Biochemist: A phenylalanine sits on a loop at this site, among other hydrophobic side chains and several charges. The protein is a 5-formyltetrahydrofolate cyclo-ligase from Desulfuromonadia.

Target: MPKKSLRSDLLAHRRAIDHALWQDASTAAQLRLISLEAFQRAACIALYSPIQREIDTGLLFSKARSKGKRVLYPLVCGATLQFREVNAPEQCTPGAFGILEPCRLGEDHALETADLIVVPGVAFDLQGHRIGFGKGYYDRCLSQLQRHGVLVGLCHDFQLLERIPAEGHDIRMQHIITDKRLISVSGTEAGTGSTPD

Starting 77-residue minibinder: DVDEDDVLMLFRVRYKGEVYYLLLVIGRGWVLLDADGNILKESFEPDDDDAPDYQDALKEFLGIDSTDDVEVLAFAQ

The two are predicted to dock like this:
Amino acid sequence: MPKKSLRSDLLAHRRAIDHALWQDASTAAQLRLISLEAFQRAACIALYSPIQREIDTGLLFSKARSKGKRVLYPLVCGATLQFREVNAPEQCTPGAFGILEPCRLGEDHALETADLIVVPGVAFDLQGHRIGFGKGYYDRCLSQLQRHGVLVGLCHDFQLLERIPAEGHDIRMQHIITDKRLISVSGTEAGTGSTPD
Amino acid sequence: DVDEDDVLMLFRVRYKGEVYYLLLVIGRGWVLLDADGNILKESFEPDDDDAPDYQDALKEFLGIDSTDDVEVLAFAQ
Repeated sequence: MPKKSLRSDLLAHRRAIDHALWQDASTAAQLRLISLEAFQRAACIALYSPIQREIDTGLLFSKARSKGKRVLYPLVCGATLQFREVNAPEQCTPGAFGILEPCRLGEDHALETADLIVVPGVAFDLQGHRIGFGKGYYDRCLSQLQRHGVLVGLCHDFQLLERIPAEGHDIRMQHIITDKRLISVSGTEAGTGSTPD
Repeated sequence: DVDEDDVLMLFRVRYKGEVYYLLLVIGRGWVLLDADGNILKESFEPDDDDAPDYQDALKEFLGIDSTDDVEVLAFAQ
């Protein structure tokens, strides 16, 4: 199936999820990620601001902060992503979509400083491949890194497929976590080409 | 109005002291909102994959040649 058709079908499915079911899935997926040893060890994690029924990250933020971890959120700069530290959540109120803003106290951080990176997507597969939203921000950012922490795809279980269309240069997730599963992908070691520690 | 469930991508930006939201909306393309959430502009692009990059949308909607003076305050996709 072409990426465009798969993206459209999965986004339509996700959009249709009942709000209560979305809350339950978000709690289950986040608790599963919190149990991951890589999350527990991380001193700095990168999260995303959820939109359109994506798995929520608020519990990850609260847990990370309660353990003294630094938390980074993406900000677009031109055609690329930069990440900024967030000490406390900020939200926009008019037409509020509940997104977090970078804290002015935080400085710019290279994504290479995050020990674990939670990556959103429209689809993932059991080999760690990812299809994003078609504008390429995460794809460009991740493909340009010489080093990165542990990459964790976070999604609803229906977004995790056995196999999706993939290109040979695509960055693979090392773990994929859903509301039902935790998949550790073989041959995708954290810090390959960057550093395990 | 814009249904939150239809938003694929969201930018909160500041330009010349004013805050805007730029949203990519299913079946509608880019939509520019003011800080109060009122719709200012729409691109009316039915195929989300054919929508231009956010910078091109801002240039069109704000009537500017460059986004150098536009500060991105928040981003979600």

Structural biologist: Every structure and outcome here is a computed prediction, with nothing measured. Each mutant alters the best binder so far, the incumbent, and is compared with it.

Biochemist: What do A74G and Q77R do?

Structural biologist: The mutant scores below the starting design. In the binder's last strand and tail, Ala74 rests against target Glu101, and Gln77 against target Phe133 and Tyr138. The mutant cannot be placed reliably, so the cause is unclear.

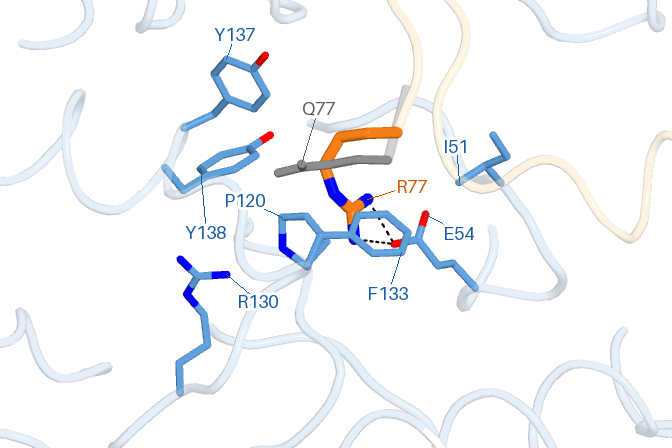
Q77R near target Phe133 and Tyr138, with the old side chain gray, the new one orange and target residues blue. Throughout, dashed lines are the polar contacts of just the one model drawn; a bond that most other predictions lack is treated as absent in the text.

Biochemist: And Y21R, in the second strand?

Structural biologist: It scores above the start and becomes the incumbent. The tyrosine has no steady partner, whereas arginine reaches target Phe97, as binder Val2 now does too. A long, positive side chain plausibly suits an aromatic ring.

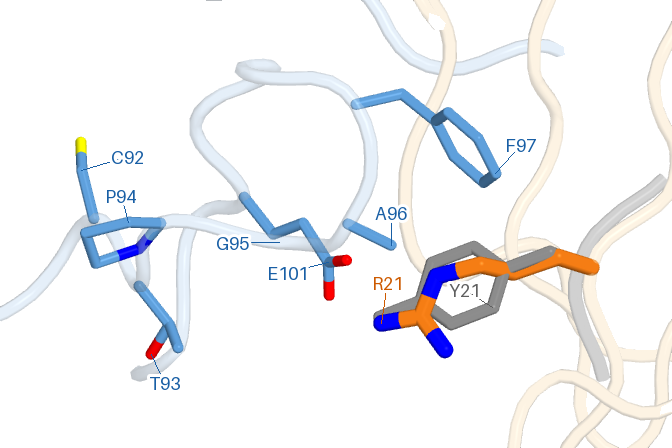
Y21R with target Ala96, Phe97 and Glu101.

Biochemist: How about E4K with D48P?

Structural biologist: This loop pair scores above the incumbent and is kept. Binder residue 4 touches target Phe97 with either charge. Pro48 trades aspartate's salt bridge to target Lys4 for a backbone hydrogen bond to target Lys135, while binder Asp47 takes up the bridge. Either mutation could be responsible.

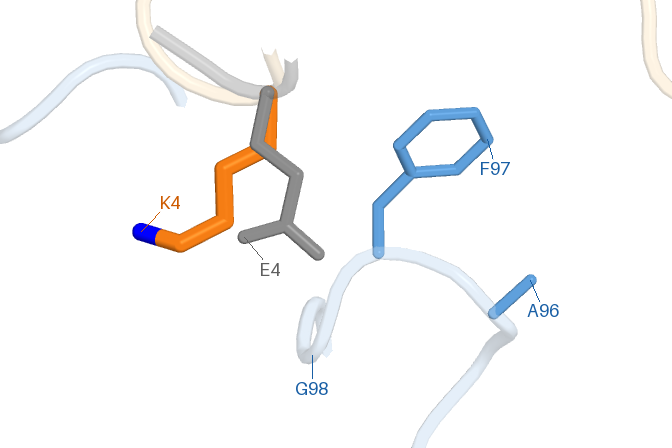
E4K beside target Ala96, Phe97 and Gly98.

Biochemist: What of R12K, I26V and P52Q?

Structural biologist: Together they score above the incumbent and replace it. Binder Lys12, in the first strand, preserves the salt bridge to target Glu101, and loop positions 26 and 52 make little contact before or after. Binder Leu10 regains target Ile99, but the contacts hardly explain the gain.

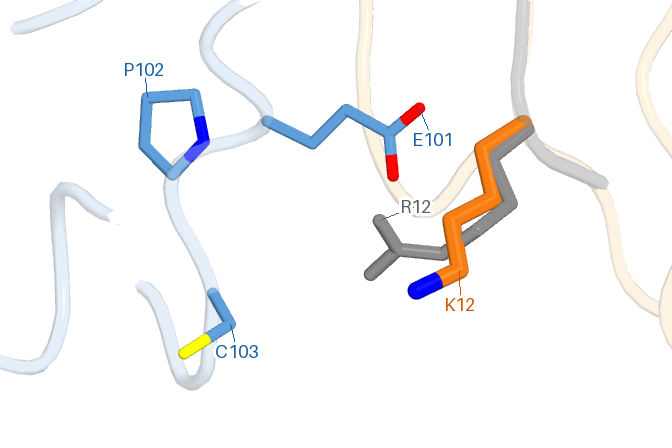
R12K with target Glu101 and Pro102.

Biochemist: Suppose we take D47Y and D53V.

Structural biologist: That mutant scores below the incumbent. Binder Asp47 loses its salt bridge to target Lys4, and helical Asp53 its hydrogen bond to target Tyr137. Tyrosine only grazes the target and valine finds no steady partner, so lost polar pairing is a likely cost.

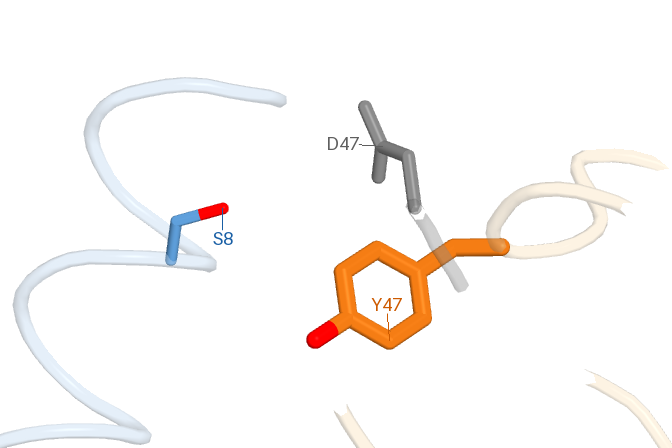
D47Y near target Ser8, with the old binder overlaid on the new pose.

Biochemist: And D49E with L73F?

Structural biologist: They score far below the incumbent. Binder Glu49 retains the salt bridge to target Arg7, and position 73 stays marginal. Elsewhere, binder Asp3, Asp5 and Asp6 all lose target Arg15, which may matter more than the local changes.

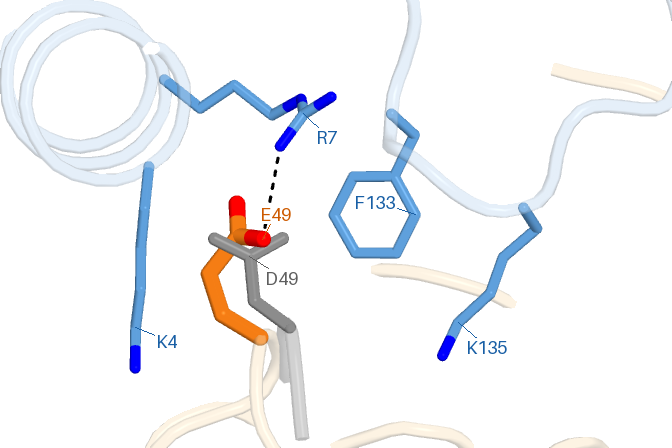
D49E with target Lys4 and Arg7.

Biochemist: Where do D5W, R21N and Q55F land?

Structural biologist: Below the incumbent. Binder Trp5 keeps a backbone hydrogen bond to target Gln52 but forfeits the salt bridge to target Arg53. Binder Asn21 touches target Phe97 but drops arginine's current bridge to target Glu101. Binder Phe55 adds contact with target Ala79, apparently too little compensation.

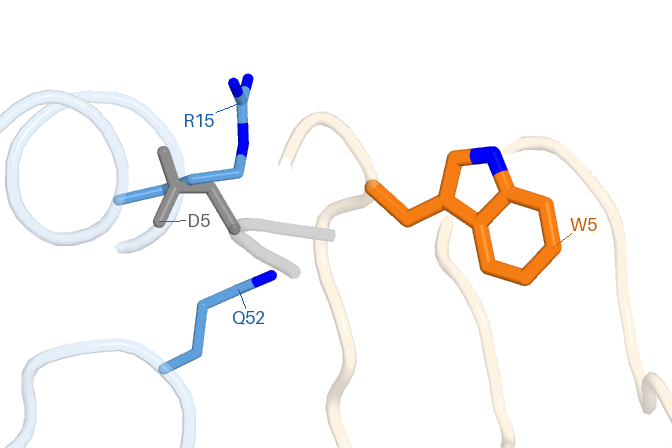
D5W with target Arg15 and Gln52, the old binder overlaid on the new pose.

Biochemist: What happens with L33W and F75Q?

Structural biologist: The mutant scores far below the incumbent, with no dependable binding arrangement. Binder Leu33 normally meets target Phe97, and binder Phe75 nestles among target Pro74, Val76, Leu81 and Tyr137. Glutamine probably suits that hydrophobic pocket poorly, though tryptophan's bulk could also interfere.

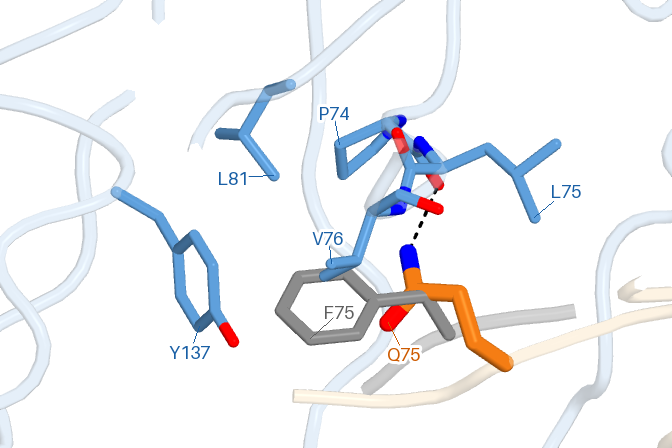
F75Q among target Pro74, Val76, Leu81 and Tyr137.

Biochemist: What about L24I and Y54L?

Structural biologist: Those score far below the incumbent. Binder residue 24 contacts target Phe133 either way. Binder Tyr54, on the helix, lies against target Val76, Gly78 and Tyr137 and hydrogen-bonds to the Gly78 backbone. Leucine lacks that hydroxyl and only brushes the surface, making it the likelier cause.

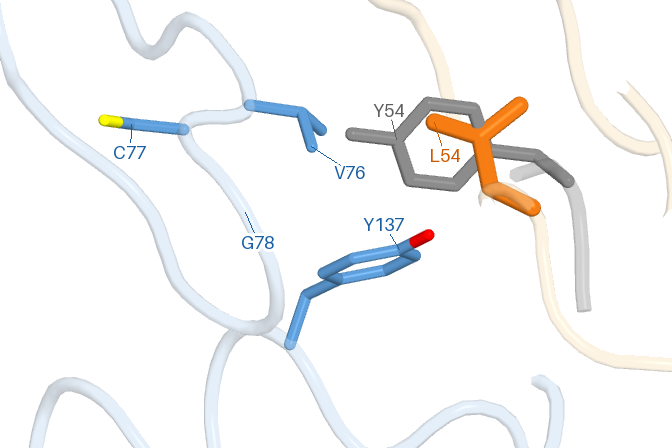
Y54L with target Val76, Gly78 and Tyr137.

Biochemist: How do M9L and A51V fare?

Structural biologist: They score below the incumbent. Binder Met9 spans target Phe133, Lys135 and Tyr137, while the shorter, branched leucine keeps only Phe133. Binder Val51 also loses alanine's backbone hydrogen bond to Lys135. Both changes could loosen this patch.

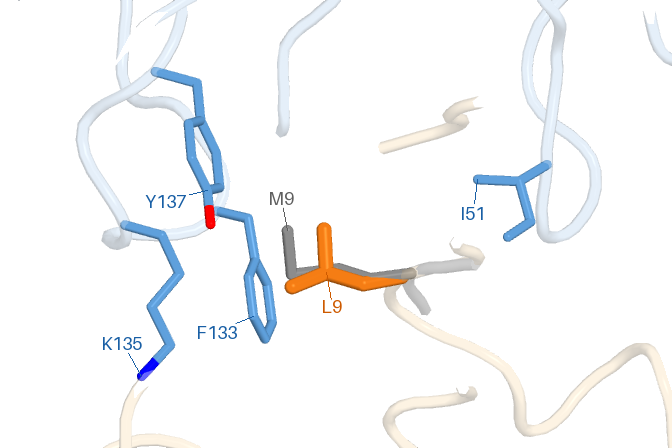
M9L with target Phe133, Lys135 and Tyr137.

Biochemist: And F11Y plus L73Y?

Structural biologist: This pair scores far below the incumbent, and its placement is uncertain. Binder Phe11 normally contacts target Val76, where a hydroxyl may be unwelcome. Binder Leu73 is peripheral, yet both mutants with a ring there fall heavily, so crowding is also possible.

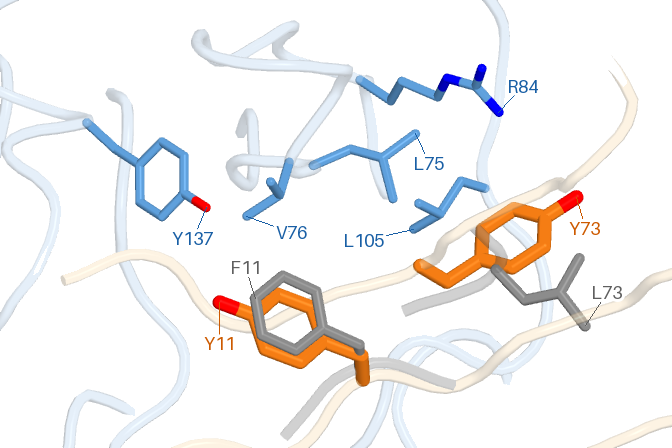
L73Y and F11Y near target Leu75, Val76 and Leu105.

Biochemist: Take K12Y, P48S and F75D.

Structural biologist: The result is far below the incumbent, without a trustworthy pose. The mutations remove the binder's charge facing target Glu101, its proline against target Phe133 and its pocket-filling ring. Burying aspartate would be costly, consistent with F75Q, though neither mutant isolates position 75.

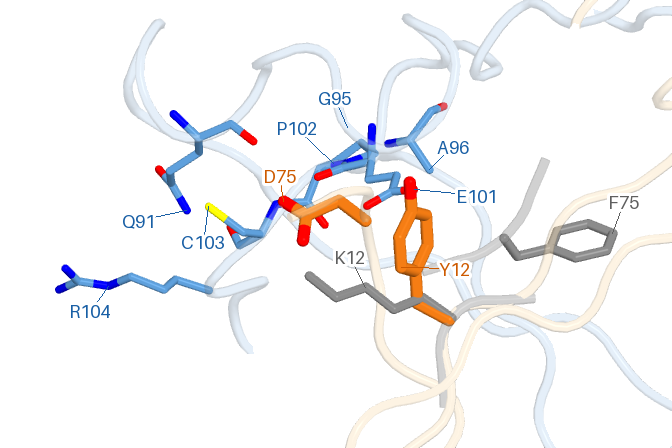
F75D and K12Y overlaid on the earlier design's pose, with target Ala96, Glu101 and Arg104 drawn.

Biochemist: What comes of L10E and L23A?

Structural biologist: They score far below the incumbent. Binder Leu10 lies against target Ile99 and Glu101, and its replacement puts a charge against target Phe97 and Ile99. Binder Ala23 scarcely reaches Phe97, which leucine covers. Poorer hydrophobic packing is the likely explanation.

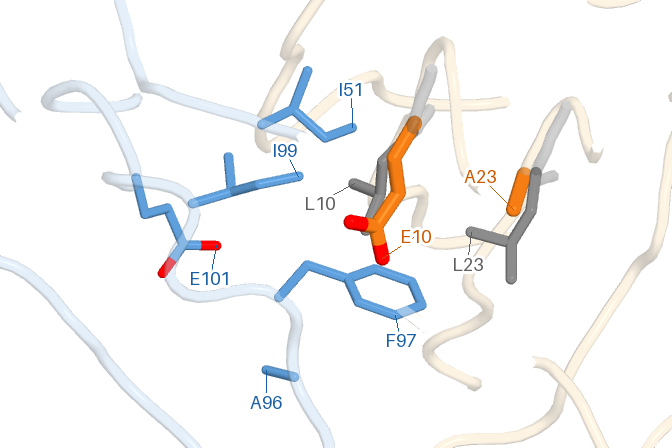
L10E and L23A with target Phe97, Ile99 and Glu101.

Biochemist: How about R21Y with P46E?

Structural biologist: That combination scores below the incumbent. Binder Tyr21 touches target Phe97 but gives up arginine's contact with target Ala96 and salt bridge to target Glu101. Binder position 46 has no steady partner either way, so the loss probably reflects position 21, matching Y21R.

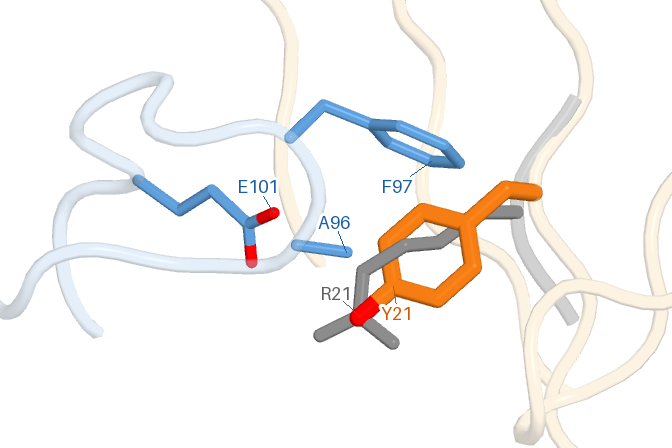
R21Y with target Ala96, Phe97 and Glu101.

Biochemist: What do L8E and G37Q do?

Structural biologist: They score above the incumbent and are carried forward. Binder Glu8 gives up leucine's contacts with target Leu11 and Gln52, keeps target Phe133 and forms a salt bridge with target Arg15, which binder Asp3 and Asp6 release. Binder Gln37 reaches target Phe97, where glycine has no steady contact. The credit cannot be divided.

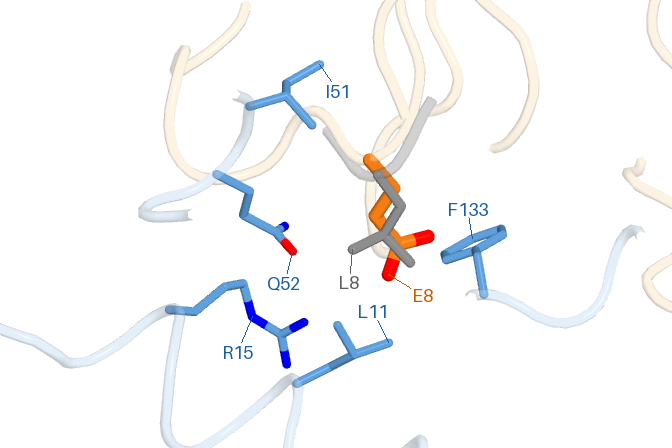
L8E with target Leu11, Arg15, Gln52 and Phe133.

Biochemist: And K12R, R21Y and Q52P?

Structural biologist: These reversions score far below the incumbent. Binder Arg12 still pairs with target Glu101 but loses lysine's contacts with target Thr93 and Ile99. Binder Tyr21 loses arginine's hydrogen bond to the target Phe97 backbone, and binder Pro52 leaves target Gly78 and Ala79. The losses may add up.

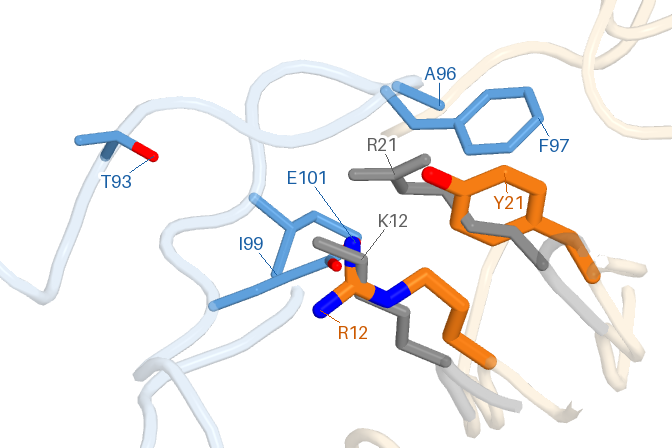
K12R and R21Y with target Thr93, Phe97, Ile99 and Glu101.

Biochemist: What about R14L and Q52K?

Structural biologist: The mutant scores far below the incumbent. Binder Leu14 removes a positive charge near target Arg104, which ought to help, but makes no steady contact. Binder Lys52 abandons target Gly78 and Ala79 and skims target Lys135, a like charge. Binder Lys12 also loses some packing, so the cause may be distributed.

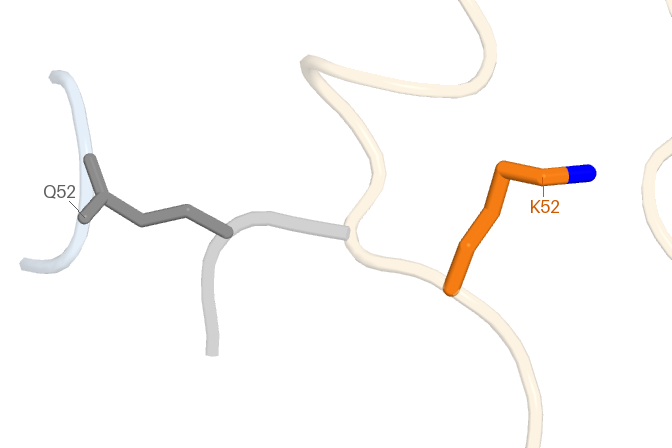
Q52K with the old binder overlaid on the new pose and no target residue near enough to draw.

Biochemist: Which design is best overall?

Structural biologist: The one carrying E4K, L8E, R12K, Y21R, I26V, G37Q, D48P and P52Q. It scores far above the start, with a confidently predicted interface.

Final design: DVDKDDVEMLFKVRYKGEVYRLLLVVGRGWVLLDADQNILKESFEPDPDDAQDYQDALKEFLGIDSTDDVEVLAFAQ

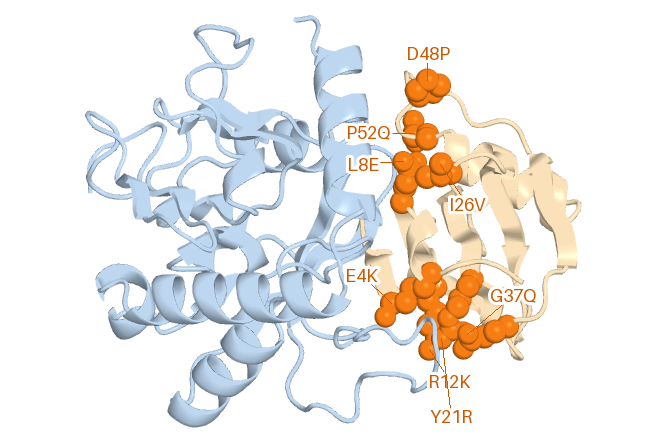
The final complex, target pale blue and binder pale orange, with side chains changed from the start as orange spheres.

Biochemist: So what does this target want?

Structural biologist: The predictions favor hydrophobic binder strands: Phe75 against target Val76, Leu81 and Tyr137, Phe11 beside Val76, Leu10 and Leu23 around target Phe97, and flexible Met9 across target Phe133, Lys135 and Tyr137. On the binder's helix, they favor Tyr54, which both packs and hydrogen-bonds.

Around that core, they favor binder Arg21 at the target's Phe97 loop, Lys12 facing target Glu101, Gln52 by target Gly78, and acids at binder positions 5, 8 and 53 facing target Arg53, Arg15 and Lys135. Only Arg21 is supported by a single mutation, so the rest is inferred from combinations.

They argue against polar replacements at binder positions 10 and 75, smaller side chains at 23 and 54, rings at 73, and trading paired aspartates for bulky hydrophobic residues.